# Nanobody replacements against a bacterial SIS domain

The target is a bacterial protein containing a SIS (sugar isomerase) domain, and the sequence here may cover only part of it.

Target sequence: QQLMVIGRGAGFAIAQEAALKLKETSAIQAEAFSSAEVRHGPMALIGDNYPLLVFAPRGAEQAGLLSLAADMRQRGASVLLAAPDDITERDLTL

The site spans strand residues (L3, P51–L53, S78–L80, L92), helix residues (including K21, L22, S26 and R73) and loops carrying Q1, I28, N49 and D91. The binder is a 113-residue nanobody.

Starting sequence: QVQLQESGGGLVQPGGSLRLSCAASGTTISINAMGWYRQAPGKERELVASIFSNGFTLYAESVEGRFTISRDNVKNTLYLQMNSLKPEDTAMYYCRDLNTRSWGQGTQVTVSS

Predicted complex (target, then binder):
């Protein structure tokens, strides 16, 4: 079972902590990636229904993370987006 | 077109149990991520539980250990088993297909003595 946890900047630290907690409390392989790492590496490997958790807090990196979440949904991935309450496409409120 | 129909809500005493159902059509819940959300009066809608196609589940801290999300792929139906219910669980509960971003109509759960 695999889950990709994505962040960048301040959101990357959140993603790393979430991935570590999931590894410690479950048998699920959760790995944290920056949005740049995903776009330059494993993006082609993300197939239909691949589970993604994206952390997009306020800040300079938010727009890129929101764009990545939208791109992954277009590829058919199963995305949960964590973002502040003014982001209408969010699934979780930060 | 995607249709999601929740049922199973009702009035229950604290400590009681309910099982919510969400019958889906126009989508295949076994391959999509599915979720249950709730909205209490005066509050924002919040994710309660989600299940991915690979079986990975996520729960809100407030319900972990008490609620269980599951699905029946033959009936194309999503479930939420709600145990040890508390008054703060009172809300309208919604089923959602997280891939298509479709919502159900909701089913009311009221926990009151």
């Amino acid at each position: 079972q695999q889950l990709m946890v994505i962040g960048r900047g301040a959101g990357f630290a959140i993603a790393q902590e979430a991935a570590l907690k999931l590894k410690e409390t479950s048998a699920i392989q959760a790995e944290a990636f920056s949005s740049a790492e995903v776009r330059h590496g494993p993006m082609a490997l993300i197939g239909d229904n691949y589970p993604l958790l994206v952390f997009a807090p306020r800040g300079a990196e938010q727009a890129g993370l929101l764009s990545l979440a939208a791109d992954m949904r277009q590829r058919g991935a199963s995305v949960l987006l964590a973002a502040p309450d003014d982001i209408t496409e969010r699934d979780l409120t930060l | 077109q995607v249709q999601l129909q929740e049922s199973g809500g009702g009035l229950v005493q604290p400590g009681g149990s309910l099982r919510l159902s969400c019958a889906a059509s126009g989508t295949t819940i076994s391959i999509n991520a599915m979720g249950w959300y709730r909205q209490a009066p005066g509050k924002e809608r919040e994710l309660v539980a989600s299940i991915f196609s690979n079986g990975f589940t996520l729960y809100a801290e407030s319900v972990e250990g008490r609620f269980t999300i599951s699905r029946d792929n033959v009936k194309n139906t999503l479930y939420l088993q709600m145990n040890s219910l508390k008054p703060e669980d009172t809300a309208m509960y919604y089923c959602r297909d997280l891939n298509t971003r479709s919502w159900g109509q909701g089913t009311q759960v009221t926990v009151s003595s």

Numbering runs sequentially along each chain rather than following an antibody scheme. All structures and outcomes here are computed, with nothing measured in a lab. Each mutant is built on the incumbent, the best design so far, and compared with it.

## 1. A33L and T57S

The binder's A33 in CDR1 only grazes target S78, and T57 in CDR2 has no steady contact. Predicted affinity increases relative to the starting design, so this pair becomes the incumbent.

L33 packs against target S78 and L80, while S57 still has no steady partner. Leucine filling space over the strand is the likelier explanation, though the replacements are not separated.

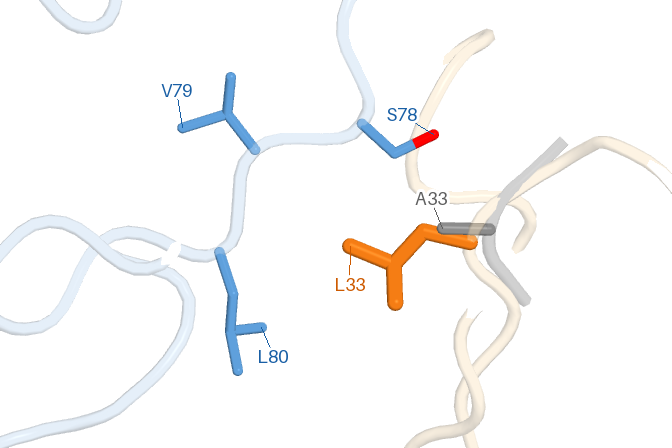
A33L beside target S78, V79 and L80, with the old side chain gray, the new one orange and target residues blue. Throughout, dashed lines are the polar contacts of just the one model drawn; the text follows the consensus of the predictions, so the two can differ.

## 2. N99Y

N99 in CDR3 hydrogen-bonds to target S78 and packs against it. N99Y makes for a worse predicted binder.

Tyrosine rests on target G76 instead, and binder N32 loses its hydrogen bond to target N49. The ring is probably too bulky to keep the close polar contact with S78.

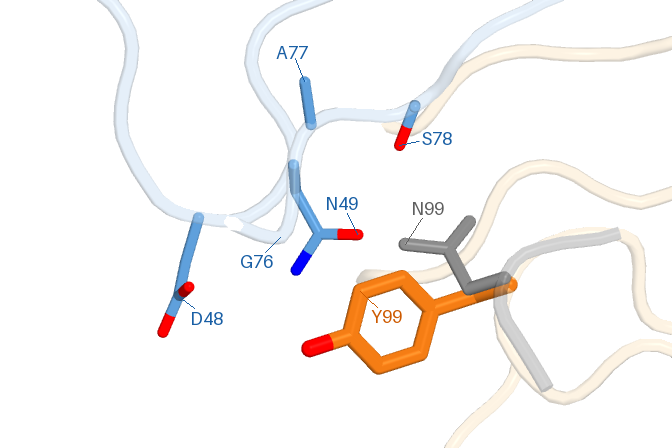
N99Y with target N49, G76, A77 and S78.

## 3. N99Q

This replacement lengthens the amide that bonds to target S78 by one carbon. It leaves predicted affinity about as is, and the incumbent stays.

Q99 keeps the S78 hydrogen bond and reaches the backbone of target G76 and A77, but the bond from binder N32 to target N49 goes. Gains and losses plausibly cancel.

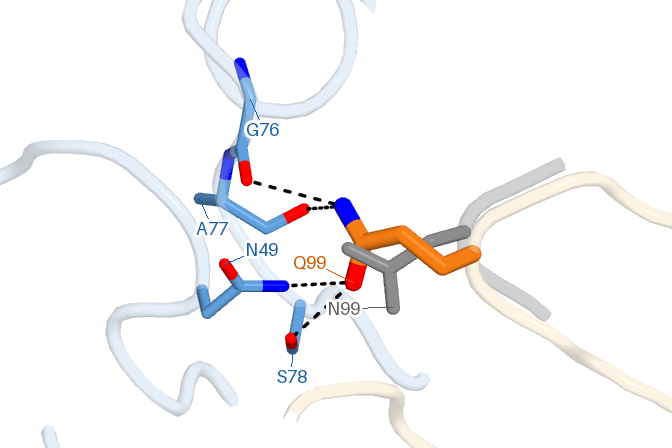
N99Q with target N49, G76, A77 and S78.

## 4. S53M and N99L

S53 in CDR2 lightly touches target N49, and N99 bonds to target S78. The pair is expected to weaken the complex greatly.

The model cannot place this mutant reliably, so there are no contacts to read. Both positions trade hydrogen-bonding groups for greasy ones beside polar target residues, and either could be responsible.

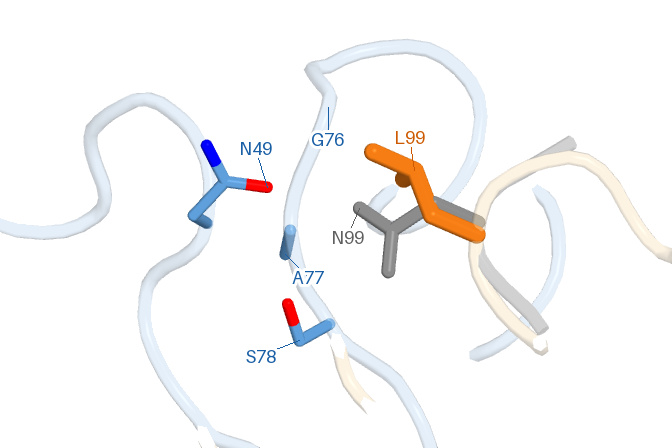
N99L with target N49, G76, A77 and S78.

## 5. I31R

I31 in CDR1 hydrogen-bonds to target N49 through its backbone. The predicted verdict is neutral, so I31 stays.

R31 only brushes target N49 and S78. Arginine finds no charged partner, and the outcome suggests this side chain matters little.

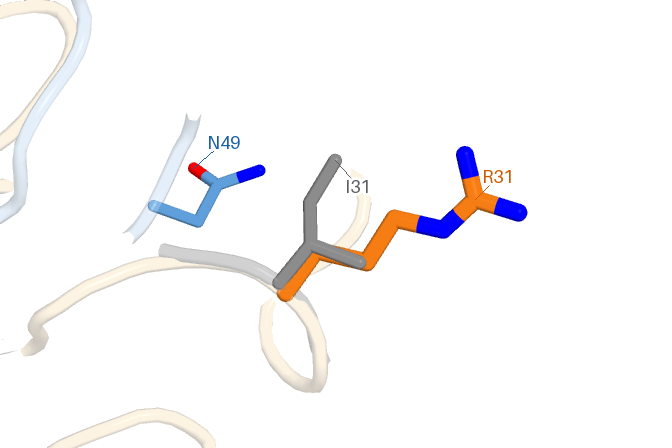
I31R beside target N49.

## 6. N32T

N32 in CDR1 hydrogen-bonds to target N49. With threonine there, computed affinity roughly matches the incumbent's, and the replacement is not kept.

T32 has no steady contact, but binder N99 picks up a hydrogen bond to N49, which may compensate.

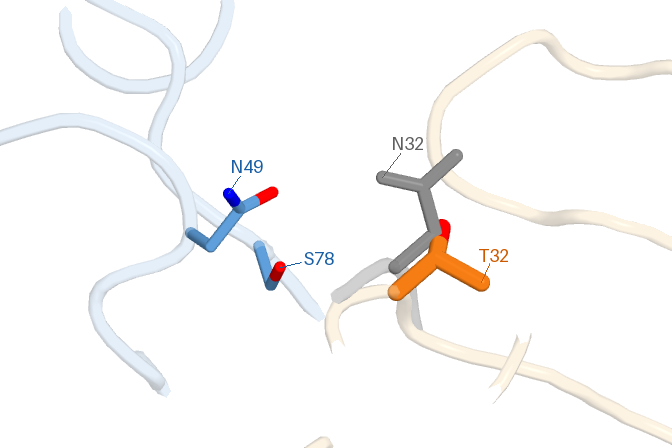
N32T near target N49 and S78.

## 7. L98V and N99D

In CDR3, L98 packs against target D91, while N99 bonds to and packs against target S78. Together the replacements make for a better predicted binder, the new incumbent.

V98 barely reaches target V79 and D91, and framework Y37 now packs against D91. D99 keeps the S78 contacts and bonds to target N49, which binder N32 releases. A short carboxylate seems well suited to accepting hydrogen bonds from both, although the smaller valine may contribute too.

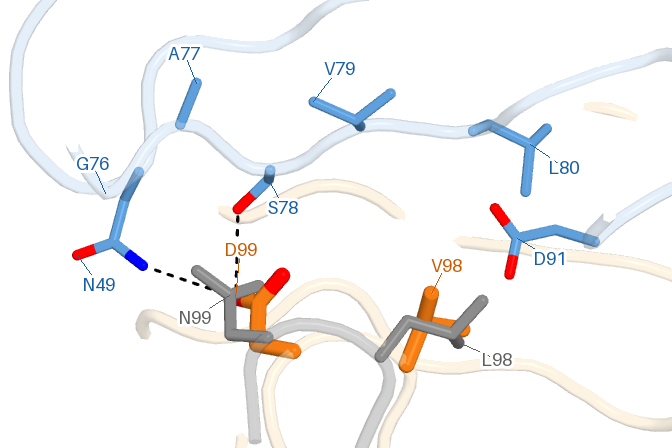
L98V and N99D with target N49, S78, V79, L80 and D91.

## 8. F52N

F52 in CDR2 lies against target L3, P51, L52 and S78. F52N sharply weakens predicted affinity.

The nanobody shifts. N52 hydrogen-bonds to target S78 and the N49 backbone, but no longer covers L3, P51 or L52, and framework L47 leaves target L80. New polar bonds apparently cannot substitute for a ring buried against this hydrophobic patch.

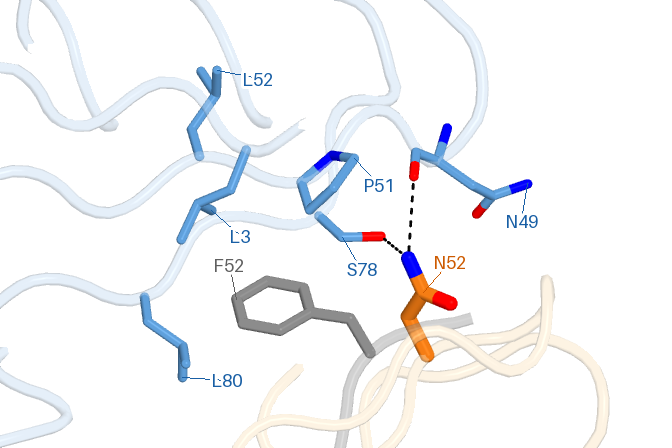
F52N with target L3, N49, P51, L52 and S78.

## 9. N54G and R96G

N54 in CDR2 packs against target Q1 and bonds to the backbone of Q1 and Q2. R96 in CDR3 forms a salt bridge with target D91. The pair is expected to weaken the complex.

Neither glycine holds a steady contact, and binder Y37 also lets go of D91. Losing polar anchors at both edges of the site is a plausible cause, but their shares are unknown.

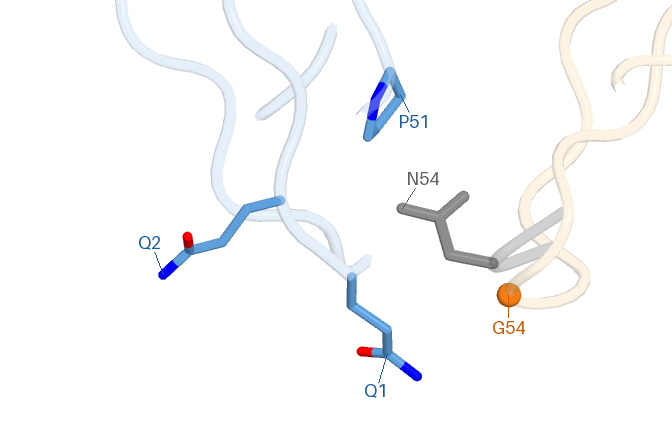
N54G near target Q1, Q2 and P51.

## 10. F52I and R101M

F52 covers the hydrophobic patch around target L3 and P51, while R101 in CDR3 sits near the like-charged target R73. The predicted verdict is a large loss.

No trustworthy binding pose emerges. Given mutant 8, losing the ring is a natural suspect, but R101M could also be involved.

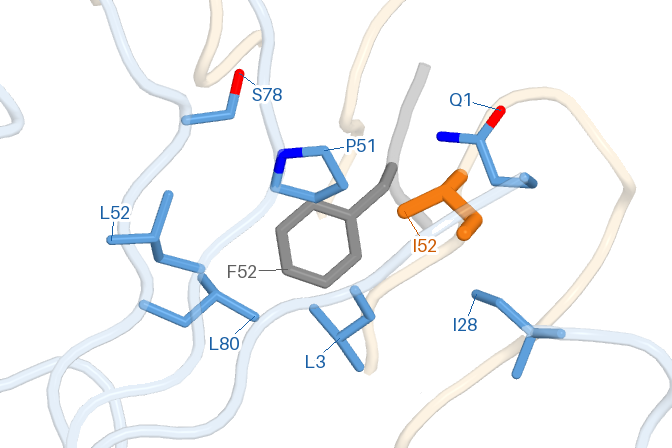
F52I with target L3, P51, L52, S78 and L80.

## 11. F56G

F56 in CDR2 packs against target L3, L22 and I28. Predicted affinity increases relative to the incumbent, and F56G is carried forward.

G56 only skims those residues and target S26. Elsewhere, binder F52 gains packing on target L80, and I31 and N32 add contacts with target N49, while L47 leaves L80 and N54 loses its bond to Q2. Removing the ring may let the loops seat better, so even a well-contacted side chain can be a liability.

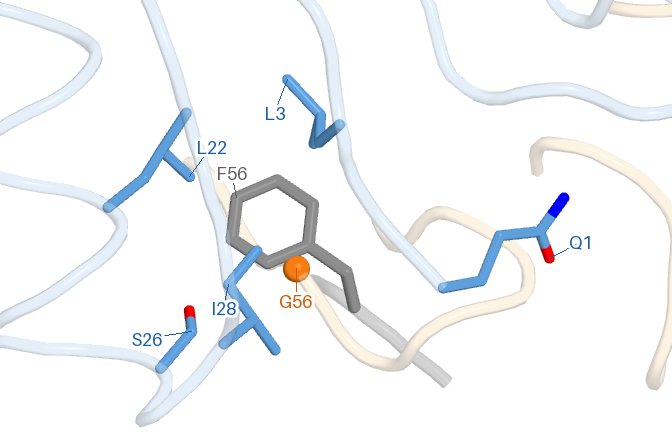
F56G with target L3, L22, S26 and I28.

## 12. G55D and R101N

G55 in CDR2 lightly touches target S26 and I28, and R101 remains near target R73. The pair makes for a much worse predicted binder.

D55 just brushes S26, and N101 has no steady contact. Binder S53 loses its bond to the target N49 backbone, and binder L58 leaves target L22. Aspartate may distort a turn that needs glycine, though R101N is not ruled out. Removing the like-charge pairing does not rescue this mutant.

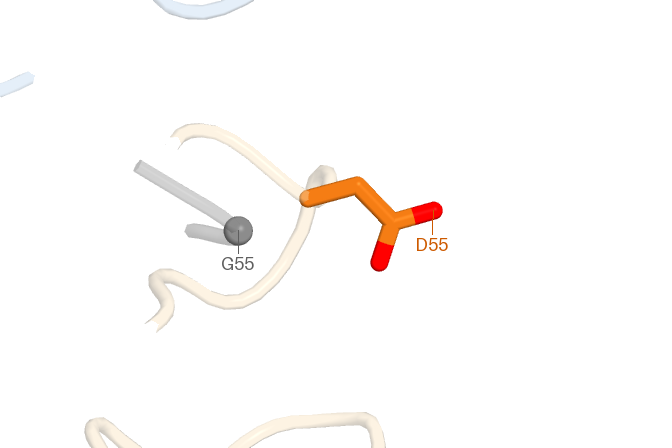
G55D, with no target residue close enough to be drawn.

## 13. L33N

L33 packs against target S78 and L80. L33N greatly weakens predicted affinity.

N33 keeps only a backbone hydrogen bond to S78. Binder F52 also loses packing on target L52 and S78, and D99 loses its bond to target N49. Asparagine is near leucine in size, so nonpolar character is probably what matters, both for covering L80 and for supporting neighboring contacts.

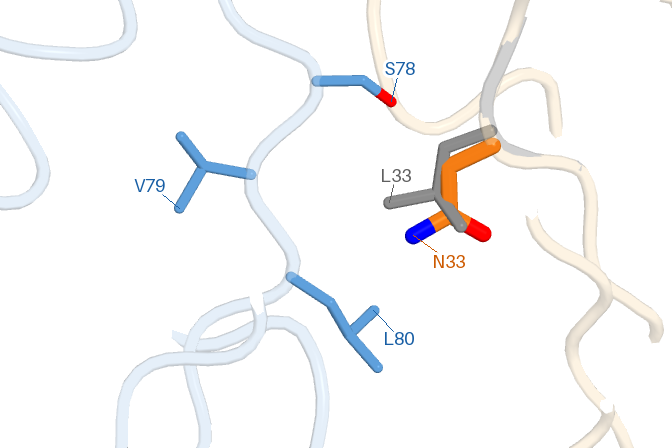
L33N with target S78, V79 and L80.

## 14. L33F and D99E

L33 rests on target S78 and L80, and D99 bonds to target N49 and S78. Enlarging both is expected to weaken the complex severely.

The model finds no dependable placement. Crowding around S78 is possible, but neither replacement is isolated.

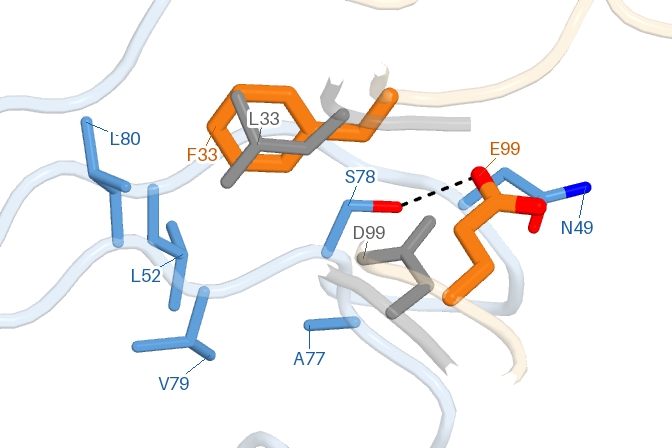
L33F and D99E with target N49, S78, V79 and L80.

## 15. L33I and G56H

L33 packs against target S78 and L80, while G56 skims target L3, L22, S26 and I28. The predicted verdict is a heavy loss.

I33 keeps its packing and adds target V79. H56 packs against the residues glycine skimmed and bonds to S26. However, binder F52 leaves target L52 and S78, and S53 loses its bond to the target N49 backbone. A ring at 56 may unseat CDR2, consistent with mutant 11, though the branched isoleucine could also contribute.

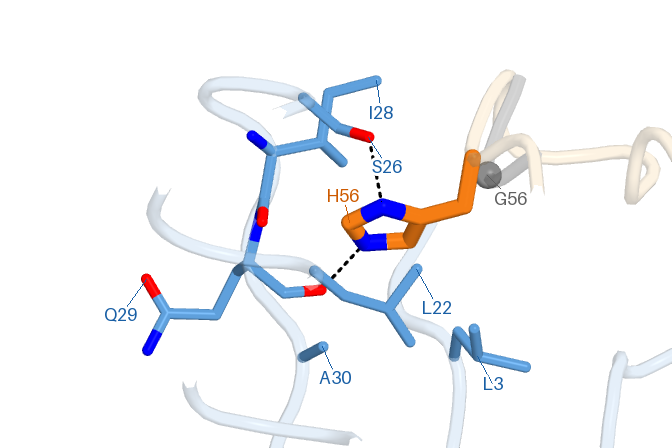
G56H with target L3, L22, S26 and I28.

## 16. N54R

N54 bonds to the target Q1 backbone and packs against Q1, I28 and P51. With arginine there, computed affinity falls far below the incumbent's.

R54 reaches instead for target Y50 and the backbone of G47 and D48. Binder I31 and N32 lose contacts with target N49, and Y37 loses its bond to target D91. The long side chain probably cannot fit asparagine's niche and disturbs the wider interface.

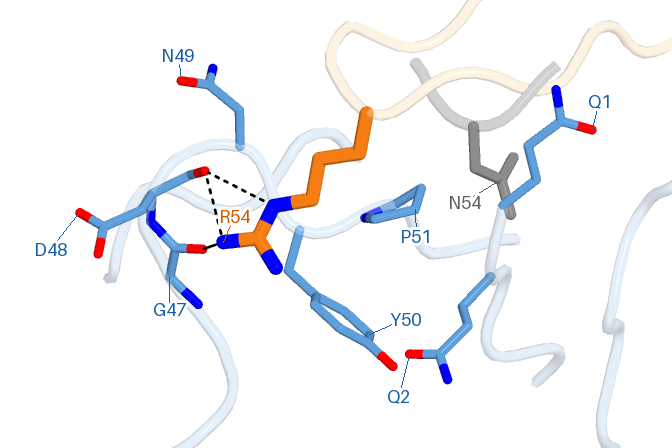
N54R with target Q1, G47, D48, Y50 and P51.

## What this target wants

The best design is mutant 11, carrying A33L, F56G, T57S, L98V and N99D. It is predicted to bind far better than the start, with a confidently modelled interface.

Final sequence: QVQLQESGGGLVQPGGSLRLSCAASGTTISINLMGWYRQAPGKERELVASIFSNGGSLYAESVEGRFTISRDNVKNTLYLQMNSLKPEDTAMYYCRDVDTRSWGQGTQVTVSS

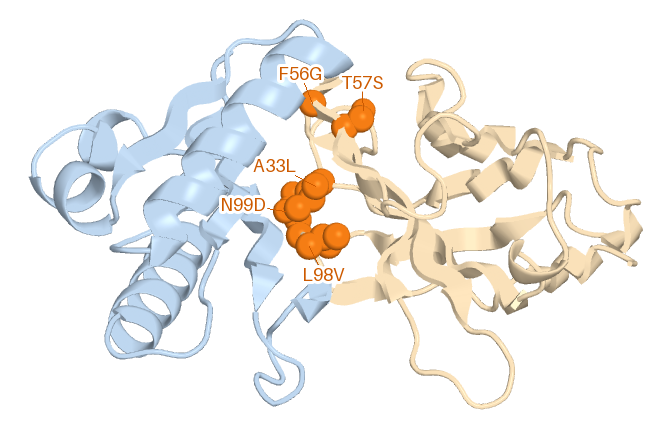
The final complex, with the target pale blue, the binder pale orange and side chains that differ from the start as orange spheres.

The predictions favor a hydrophobic center, with the binder's aromatic F52 over target L3, P51, L52 and L80, and leucine at 33 against S78 and L80. Around it they favor compact polar residues: N54 by target Q1, and D99 bridging target N49 and S78. Glycine is preferred at 56, while 31 and 32 tolerate the replacements tried.

The final model also has salt bridges from binder R96, E44 and E64 to target D91, R90 and K21 respectively, though none is tested alone.

The predictions argue against asparagine at 33 or 52, arginine at 54, a large ring at 56 or 99, and, less certainly, replacing G55. Added contacts appear to help only when the central packing survives.